The target was a Thoeris anti-defense Tad2 family protein from Enterococcus.

Target sequence: MKLNIKEALVLAHSQGKCVVREKWIDIGFELSVMATNTADCCWLIDNRTDPIAPAKRWNPDLEDLTADDWKVI

Starting antibody Fv, numbered sequentially along each chain: VH: QVQLVQSGAEVKKPGSSVKVSCKASGGTFSKSFISWVRQAPGQGLEWMGGILTIFGRTNYAQKFQGRVTITADESTSTAYMELSSLRSEDTAVYYCARANPLGSPSADAFAVWGQGTLVTVSS VL: AIRMTQSPSSVSASVGDRVTITCRASQGIKDYLAWYQQKPGRAPKLLISTASTRQSGVPSRFSGGGSGRGFTLTISSLQLEDFATYYCQQSYRGIWTFGQGTKVEIK

Predicted complex (target, then binder):
């Protein structure tokens, strides 16, 4: 289900899940974002490793914040 | 504003290796997909592979798998392409190019290109 | 890998002409298609991303269209600076490929 960033992050946080842009899936980058409601930032997650690779700070741009292709995963 | 500056031209013998550098300036290196694209004389563009710099993740074209190694050094904002076992048909201009898969507007395309590095392989 | 086929291989045209270049993918790539212009001795320049999105600073006479497997680049009124080679490039699923190029020549 495609969502805007607000809908996606609220839903994913309540379920302990991450969000991803459909675009990132389509271009073949296995990445996701984990929101926090703490002193931490939102984290960019590398989903290709097992266990999950070190998280990095997510620094979105305006296009990411206004996109409507977000999905909960 | 963002620029990619490559190392200079090289002349190599068959069987040797070449390592070309690509230094980024004026922008964010850590969110880039830095790719290497070559062009033999009179020929078209050929994508060799790329590296997603935030995690050091590489994708390679099947043709170059096993001969090309792409790396990145975030501390110097520099990507490298090393091509081994050189042959005369590897004579080409090698470009680095940048896409912003984690940004805009060119997540899926190369908006910024280096000036190119001529590699000549001759006996 | 996804093959990208451009047509024509070359076109001779005059200033003011409308030029259309096509690019066809061997399988569906949604709209993950870009167009580049390259002049001799120069690096390629991105014109259009995501099939139809014109890059900043690219004249409005350049337009892109299509989706799935068939794509076009149109130059509505050719200018002297537009004589160059044009490439399409797909970016679907992590392995990126270019078309073979289309040379647009004067006359």

All structures and binding outcomes here were predicted, and none was checked by experiment.

In our computational screen, VH Phe33Ile in CDR-H1 was predicted to leave binding about unchanged. Both side chains rested against target Phe29, so this hydrophobic contact apparently did not need an aromatic partner. The starting design remained the parent.

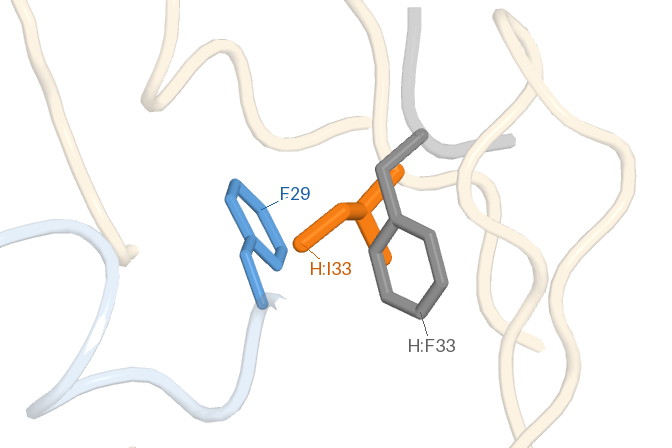
VH Phe33Ile beside target Phe29, with the old side chain in gray, the new one in orange and the target in blue. These views use one predicted model apiece and draw its polar contacts as dashes; the discussion ignores those that don't recur across predictions.

For VH Asn59Trp in CDR-H2, modelled binding was on par with the parent's. Asn59 had only grazed target Phe29 and Arg48, whereas the indole packed against Phe29, and VH Phe55 reached target Pro54. The extra hydrophobic contact brought no evident benefit, and the swap was dropped.

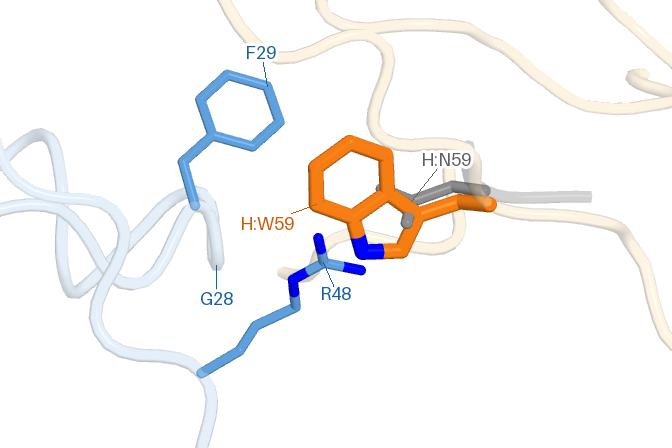
VH Asn59Trp with target Gly28, Phe29 and Arg48.

Carrying VH Phe33Leu and Leu102Phe with VL Arg93Lys and Gly94Lys, the binder was expected to attach about as firmly as before. VH Leu33 still met target Phe29, and Phe102 in CDR-H3 inherited the contacts with target Trp24 and Leu31. In CDR-L3, Lys93 kept the backbone hydrogen bond to target Asp26. Lys94 gave up glycine's backbone bond to target Ile27 and formed a salt bridge with Glu30, but sat near the like-charged Arg48. Gains and losses may have cancelled, and the parent stayed.

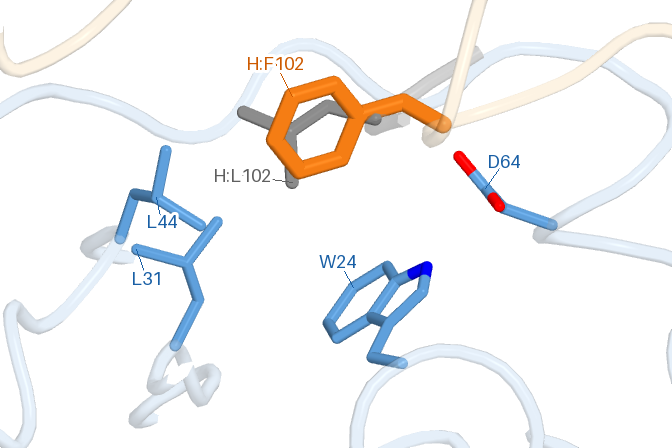
VH Leu102Phe with target Trp24, Leu31, Leu44 and Asp64.

The mutant combining VH Ser30Asp, Phe55Leu, Arg57Gln and Leu102Asn showed a predicted gain in affinity. In CDR-H2, Leu55 kept phenylalanine's contacts with target Leu31, Leu44 and Asp46, though not Ile45. Arg57 had paired with target Asp46 while lying close to the positive Arg48. Neutral Gln57 hydrogen-bonded to Asp46 and the Glu30 backbone, plausibly avoiding that repulsion. Asn102 lost leucine's packing on target Trp24 and Leu31, and VH position 30 in CDR-H1 made no lasting contact either way. No single swap could be credited here, and all four entered the new parent.

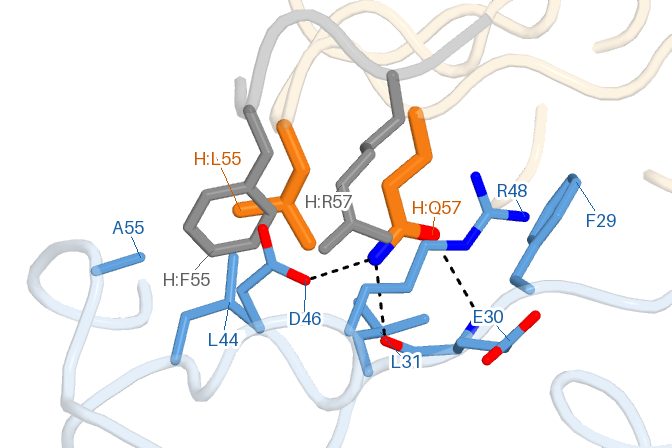
VH Phe55Leu and Arg57Gln with target Phe29, Glu30, Leu31, Leu44, Asp46, Arg48 and Ala55.

On this background, VH Phe33Ile was predicted to strengthen binding. Isoleucine again took over the contact with target Phe29, but now its neighbours gained too: VH Leu52 reached target Leu31, VH Gln57 met Phe29, and VH Asn59 bonded to the Gly28 backbone. The smaller side chain may have let the altered CDR-H2 settle closer, which would explain why the same swap had been neutral earlier. It was carried forward.

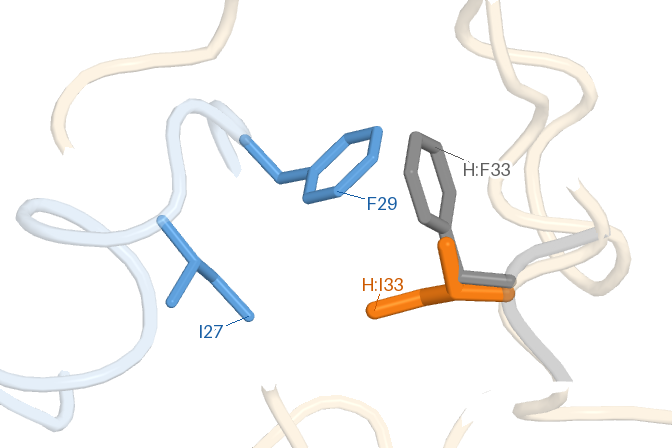
VH Phe33Ile with target Ile27 and Phe29.

Computed binding of the VH Gln57Thr mutant was weaker than the parent's. Glutamine had spanned target Phe29, Glu30 and Arg48 while bonding to Asp46 and the Glu30 backbone. Threonine, probably too short for this, touched only Arg48. VH Leu55 also left target Leu44, and VH Asn59 lost a hydrogen bond to target Arg48. Gln57 was retained.

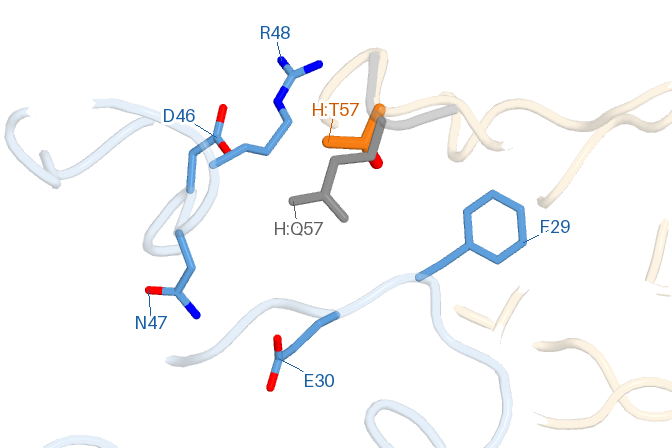
VH Gln57Thr with target Phe29, Glu30, Asp46, Asn47 and Arg48.

With VL Tyr32Gln in CDR-L1, the binder was expected to hold about equally firmly. Tyrosine had hydrogen-bonded to target Asp26 and lain against both it and Ile27. Glutamine bonded to the Asp26 backbone and lost Ile27, while VL Arg93 gained a salt bridge to Asp26 that perhaps compensated. The parent was unchanged.

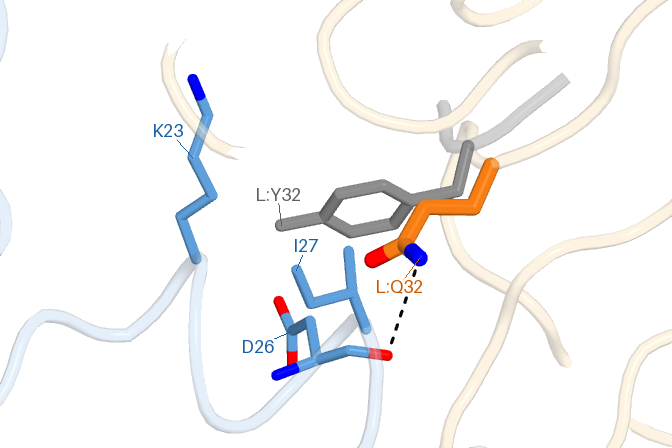
VL Tyr32Gln with target Lys23, Asp26 and Ile27.

VL Arg93His gave a predicted loss in affinity. Histidine preserved the backbone bond to target Asp26 and even added packing there, so the local contacts did not explain the result. Further off, VH Gln57 lost its bond to target Asp46 and VH Leu55 left Leu44. Losing a positive charge near Asp26 may also have mattered, since lysine had been tolerated in an earlier combination. Arg93 stayed.

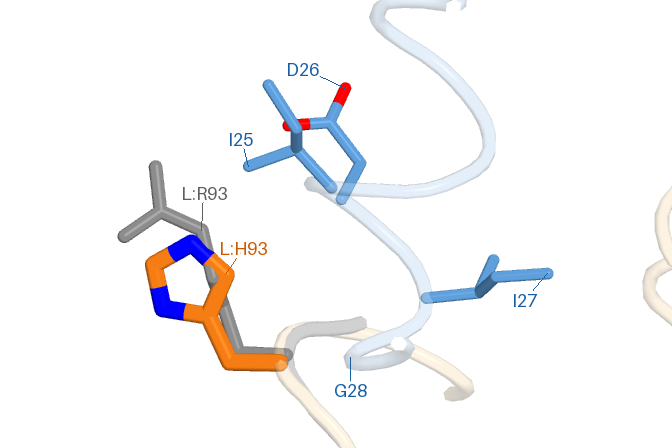
VL Arg93His with target Ile25, Asp26, Ile27 and Gly28.

Together, VH Leu52Val and Asn59Leu with VL Ser91Asp and Tyr92Ser were predicted to weaken binding greatly. The complex could not be modelled reliably, so only the old contacts offered clues. VH Leu52 had covered target Phe29 and Leu31, and VH Asn59 had made hydrogen bonds to Gly28 and Arg48 that a leucine side chain cannot supply. In CDR-L3, Tyr92 had rested on target Asp26, and Ser91 lay near enough that an aspartate might repel it. The cause could not be isolated, and all four swaps were discarded.

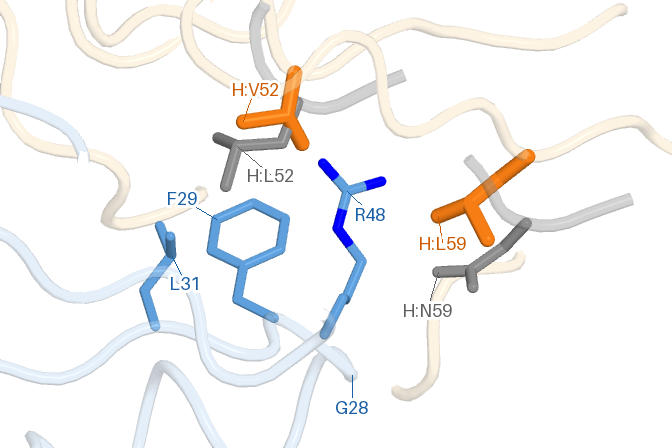
VH Asn59Leu and Leu52Val with target Gly28, Phe29, Leu31 and Arg48.

For the reversion VH Gln57Arg, modelled binding fell below the parent's. Arginine kept the bond to the target Glu30 backbone and restored the Asp46 salt bridge, but again placed a positive charge beside Arg48. VH Thr58 and Asn59 both lost hydrogen bonds to that target arginine, and VH Leu55 left Leu44. The salt bridge seemed not to repay these costs, so glutamine remained.

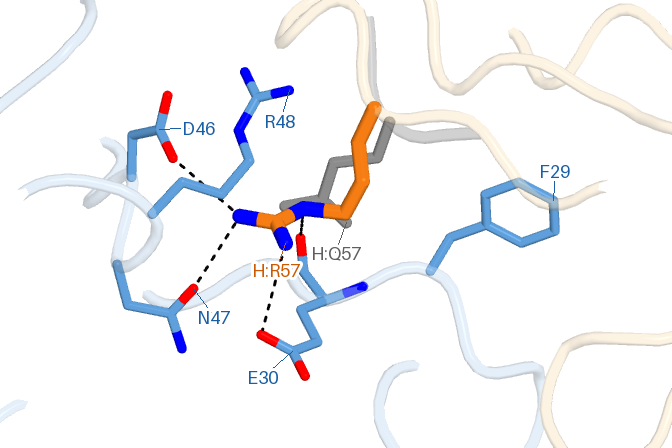
VH Gln57Arg with target Phe29, Glu30, Asp46, Asn47 and Arg48.

Bearing VH Asp30Ser, Gln57Thr and Asn102Leu with VL Asp31Lys, the binder was expected to attach less firmly. VH position 30 and VL position 31 in CDR-L1 made no stable contact before or after. VH Leu102 regained target Trp24 and Leu31, but VH Thr57 lost both of glutamine's hydrogen bonds and merely brushed the target. Gln57Thr had been unfavorable alone, making it a likely contributor. The mutant was set aside.

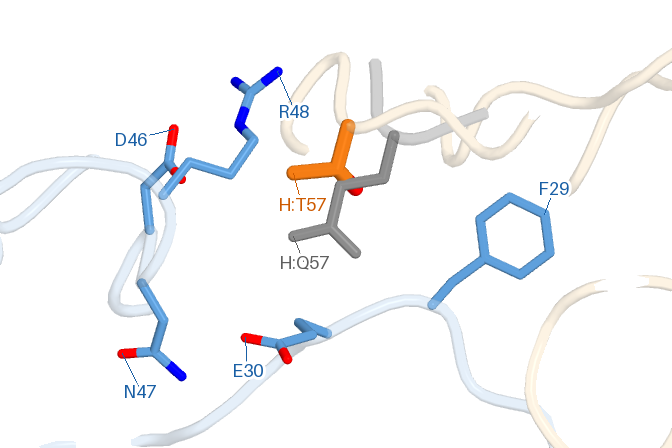
VH Gln57Thr with target Phe29, Glu30, Asp46, Asn47 and Arg48.

VH Ile54Val in CDR-H2 produced essentially no change in predicted affinity. Valine lost the packing against target Lys56 but kept the backbone bond to it and the contact with Leu44. Isoleucine's extra carbon therefore seemed dispensable, though the parent kept it.

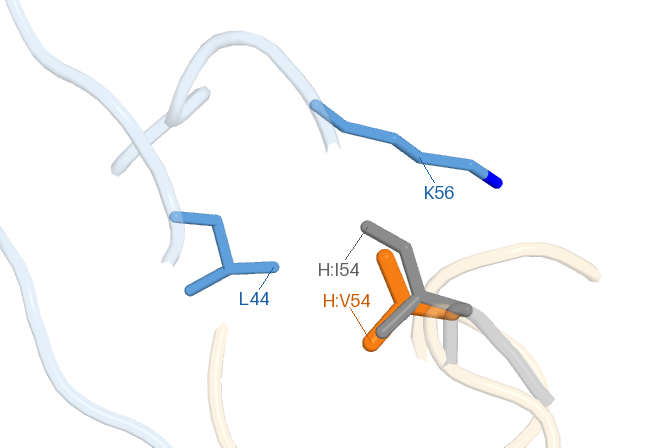
VH Ile54Val with target Leu44 and Lys56.

The reversion VH Leu55Phe was predicted to weaken binding. Both residues touched target Leu44 and Asp46, but the ring lost Leu31 and picked up Ile45 and Ala55. Phenylalanine had reached Leu31 in the starting design, so that loss depended on context. Leucine may simply have fitted these target strands better, and it was kept.

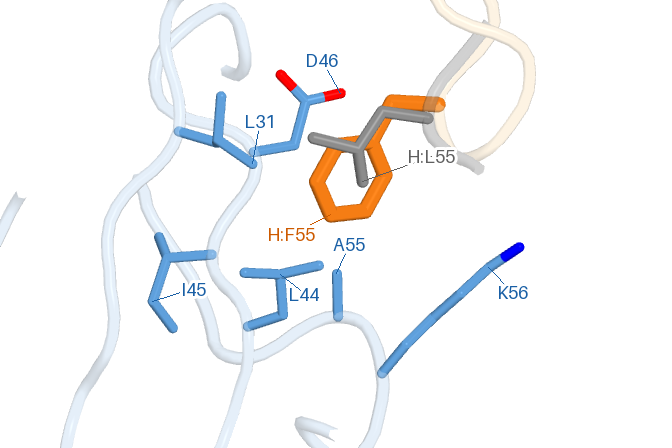
VH Leu55Phe with target Leu31, Leu44, Ile45, Asp46, Ala55 and Lys56.

Computed binding of VH Leu52Arg, also in CDR-H2, was weaker than the parent's. Arginine still met target Phe29 and added a bond to the Ile27 backbone, but lost Leu31. The bond from VH Asn59 to target Gly28 disappeared, as did a salt bridge from framework VH Glu74 to target Lys56. A long, charged side chain probably suited this hydrophobic patch poorly, and Leu52 stayed.

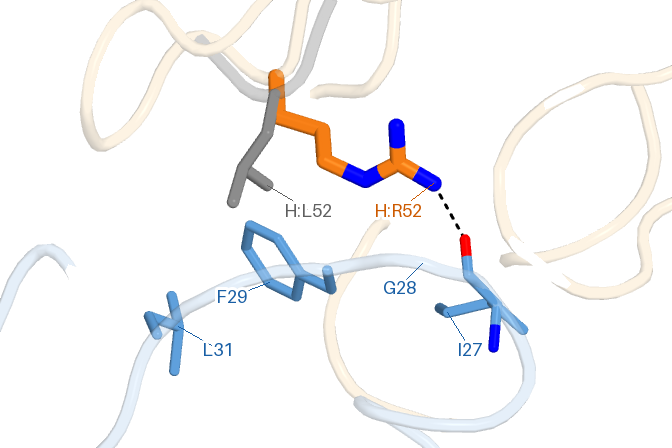
VH Leu52Arg with target Ile27, Gly28, Phe29 and Leu31.

With VH Asn100Lys in CDR-H3, the binder was expected to attach with similar firmness. Asparagine had made no persistent contact, and lysine only skimmed target Asp61 without forming a salt bridge. Bringing an opposite charge nearby was apparently not enough, and the swap was not adopted.

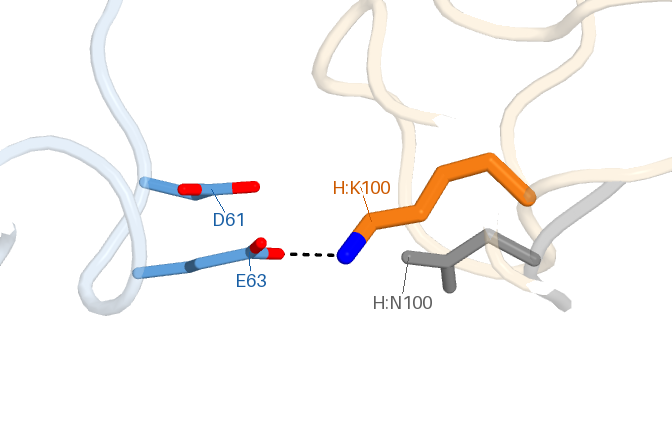
VH Asn100Lys with target Asp61 and Glu63.

VH Pro101Leu, the neighbouring position in CDR-H3, gave a predicted gain in affinity. Proline had no steady contact in the parent, whereas Leu101 bonded through its backbone to target Lys23. The previously idle VH Asn102 now hydrogen-bonded to target Lys23 and Asp61 and rested against Glu63. Removing proline's ring probably freed the loop to reach these charged residues, since the leucine side chain itself added no packing. This mutant became the parent.

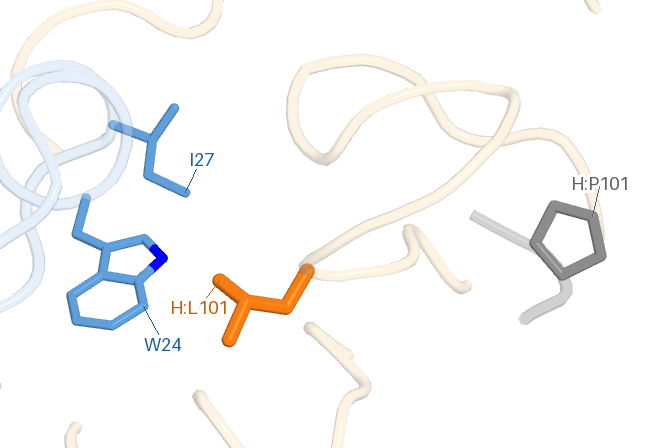
VH Pro101Leu with target Trp24 and Ile27, the old binder laid onto the new pose.

The combination of VH Ile33Leu, Leu55Phe, Gln57Thr and Asn102Leu was predicted to weaken binding sharply. Leu33 lost target Phe29, as did VH Leu52, although VH Leu101 now touched it. Phe55 spread onto target Ile45 and Lys56, while Thr57 again met only Arg48. Leu102 traded hydrogen bonds to target Lys23, Asp61 and Asp64 for packing on Trp24. The swaps at 55 and 57 had each been unfavorable alone, and the lost polar contacts of CDR-H3 plausibly added to the cost. The parent stood.

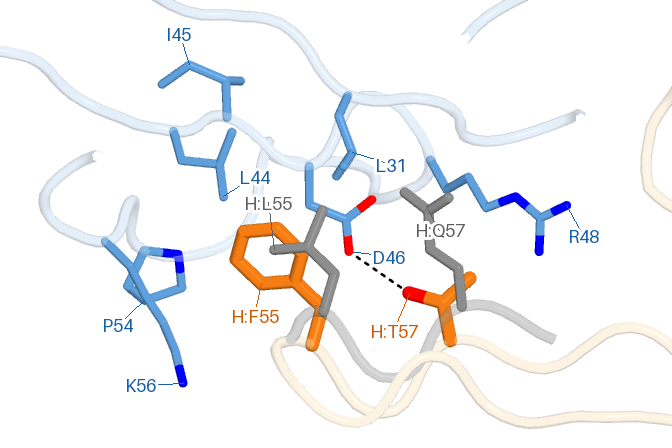
VH Leu55Phe and Gln57Thr with target Leu31, Leu44, Ile45, Asp46, Arg48, Pro54 and Lys56.

The best design thus carried VH Ser30Asp, Phe33Ile, Phe55Leu, Arg57Gln, Pro101Leu and Leu102Asn, with VL unchanged. Its interface was modelled with confidence, and its predicted binding was far stronger than the starting design's.

Final sequence: VH: QVQLVQSGAEVKKPGSSVKVSCKASGGTFDKSIISWVRQAPGQGLEWMGGILTILGQTNYAQKFQGRVTITADESTSTAYMELSSLRSEDTAVYYCARANLNGSPSADAFAVWGQGTLVTVSS VL: AIRMTQSPSSVSASVGDRVTITCRASQGIKDYLAWYQQKPGRAPKLLISTASTRQSGVPSRFSGGGSGRGFTLTISSLQLEDFATYYCQQSYRGIWTFGQGTKVEIK

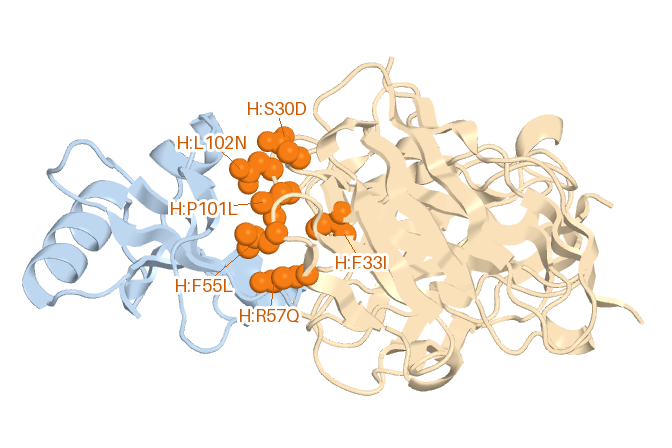
The whole final complex, with the target in pale blue, the binder in pale orange and the side chains that differ from the start as orange spheres.

Overall, the predictions favored aliphatic side chains over target Phe29, Leu31 and Leu44: isoleucine at VH 33, leucine at VH 52 and 55, and isoleucine or valine at VH 54. Where target Asp46 and Arg48 lay close together, they favored a long, neutral hydrogen-bonding residue, VH Gln57, with VH Asn59 alongside. Facing target Lys23, Asp61, Glu63 and Asp64, they favored replacing proline at VH 101, which appeared to let the polar VH Asn102 engage. VL held the target helix at Asp26 and Ile27 through Lys30, Tyr32, Tyr92 and the backbones of Arg93 and Gly94, with glutamine tolerated at 32.

The predictions argued against arginine at VH 52 or 57, threonine at VH 57, phenylalanine at VH 55 and histidine at VL 93. Added bulk or a new salt bridge was no guarantee of better modelled binding, and the favored single swaps were those that also brought neighbouring residues into contact.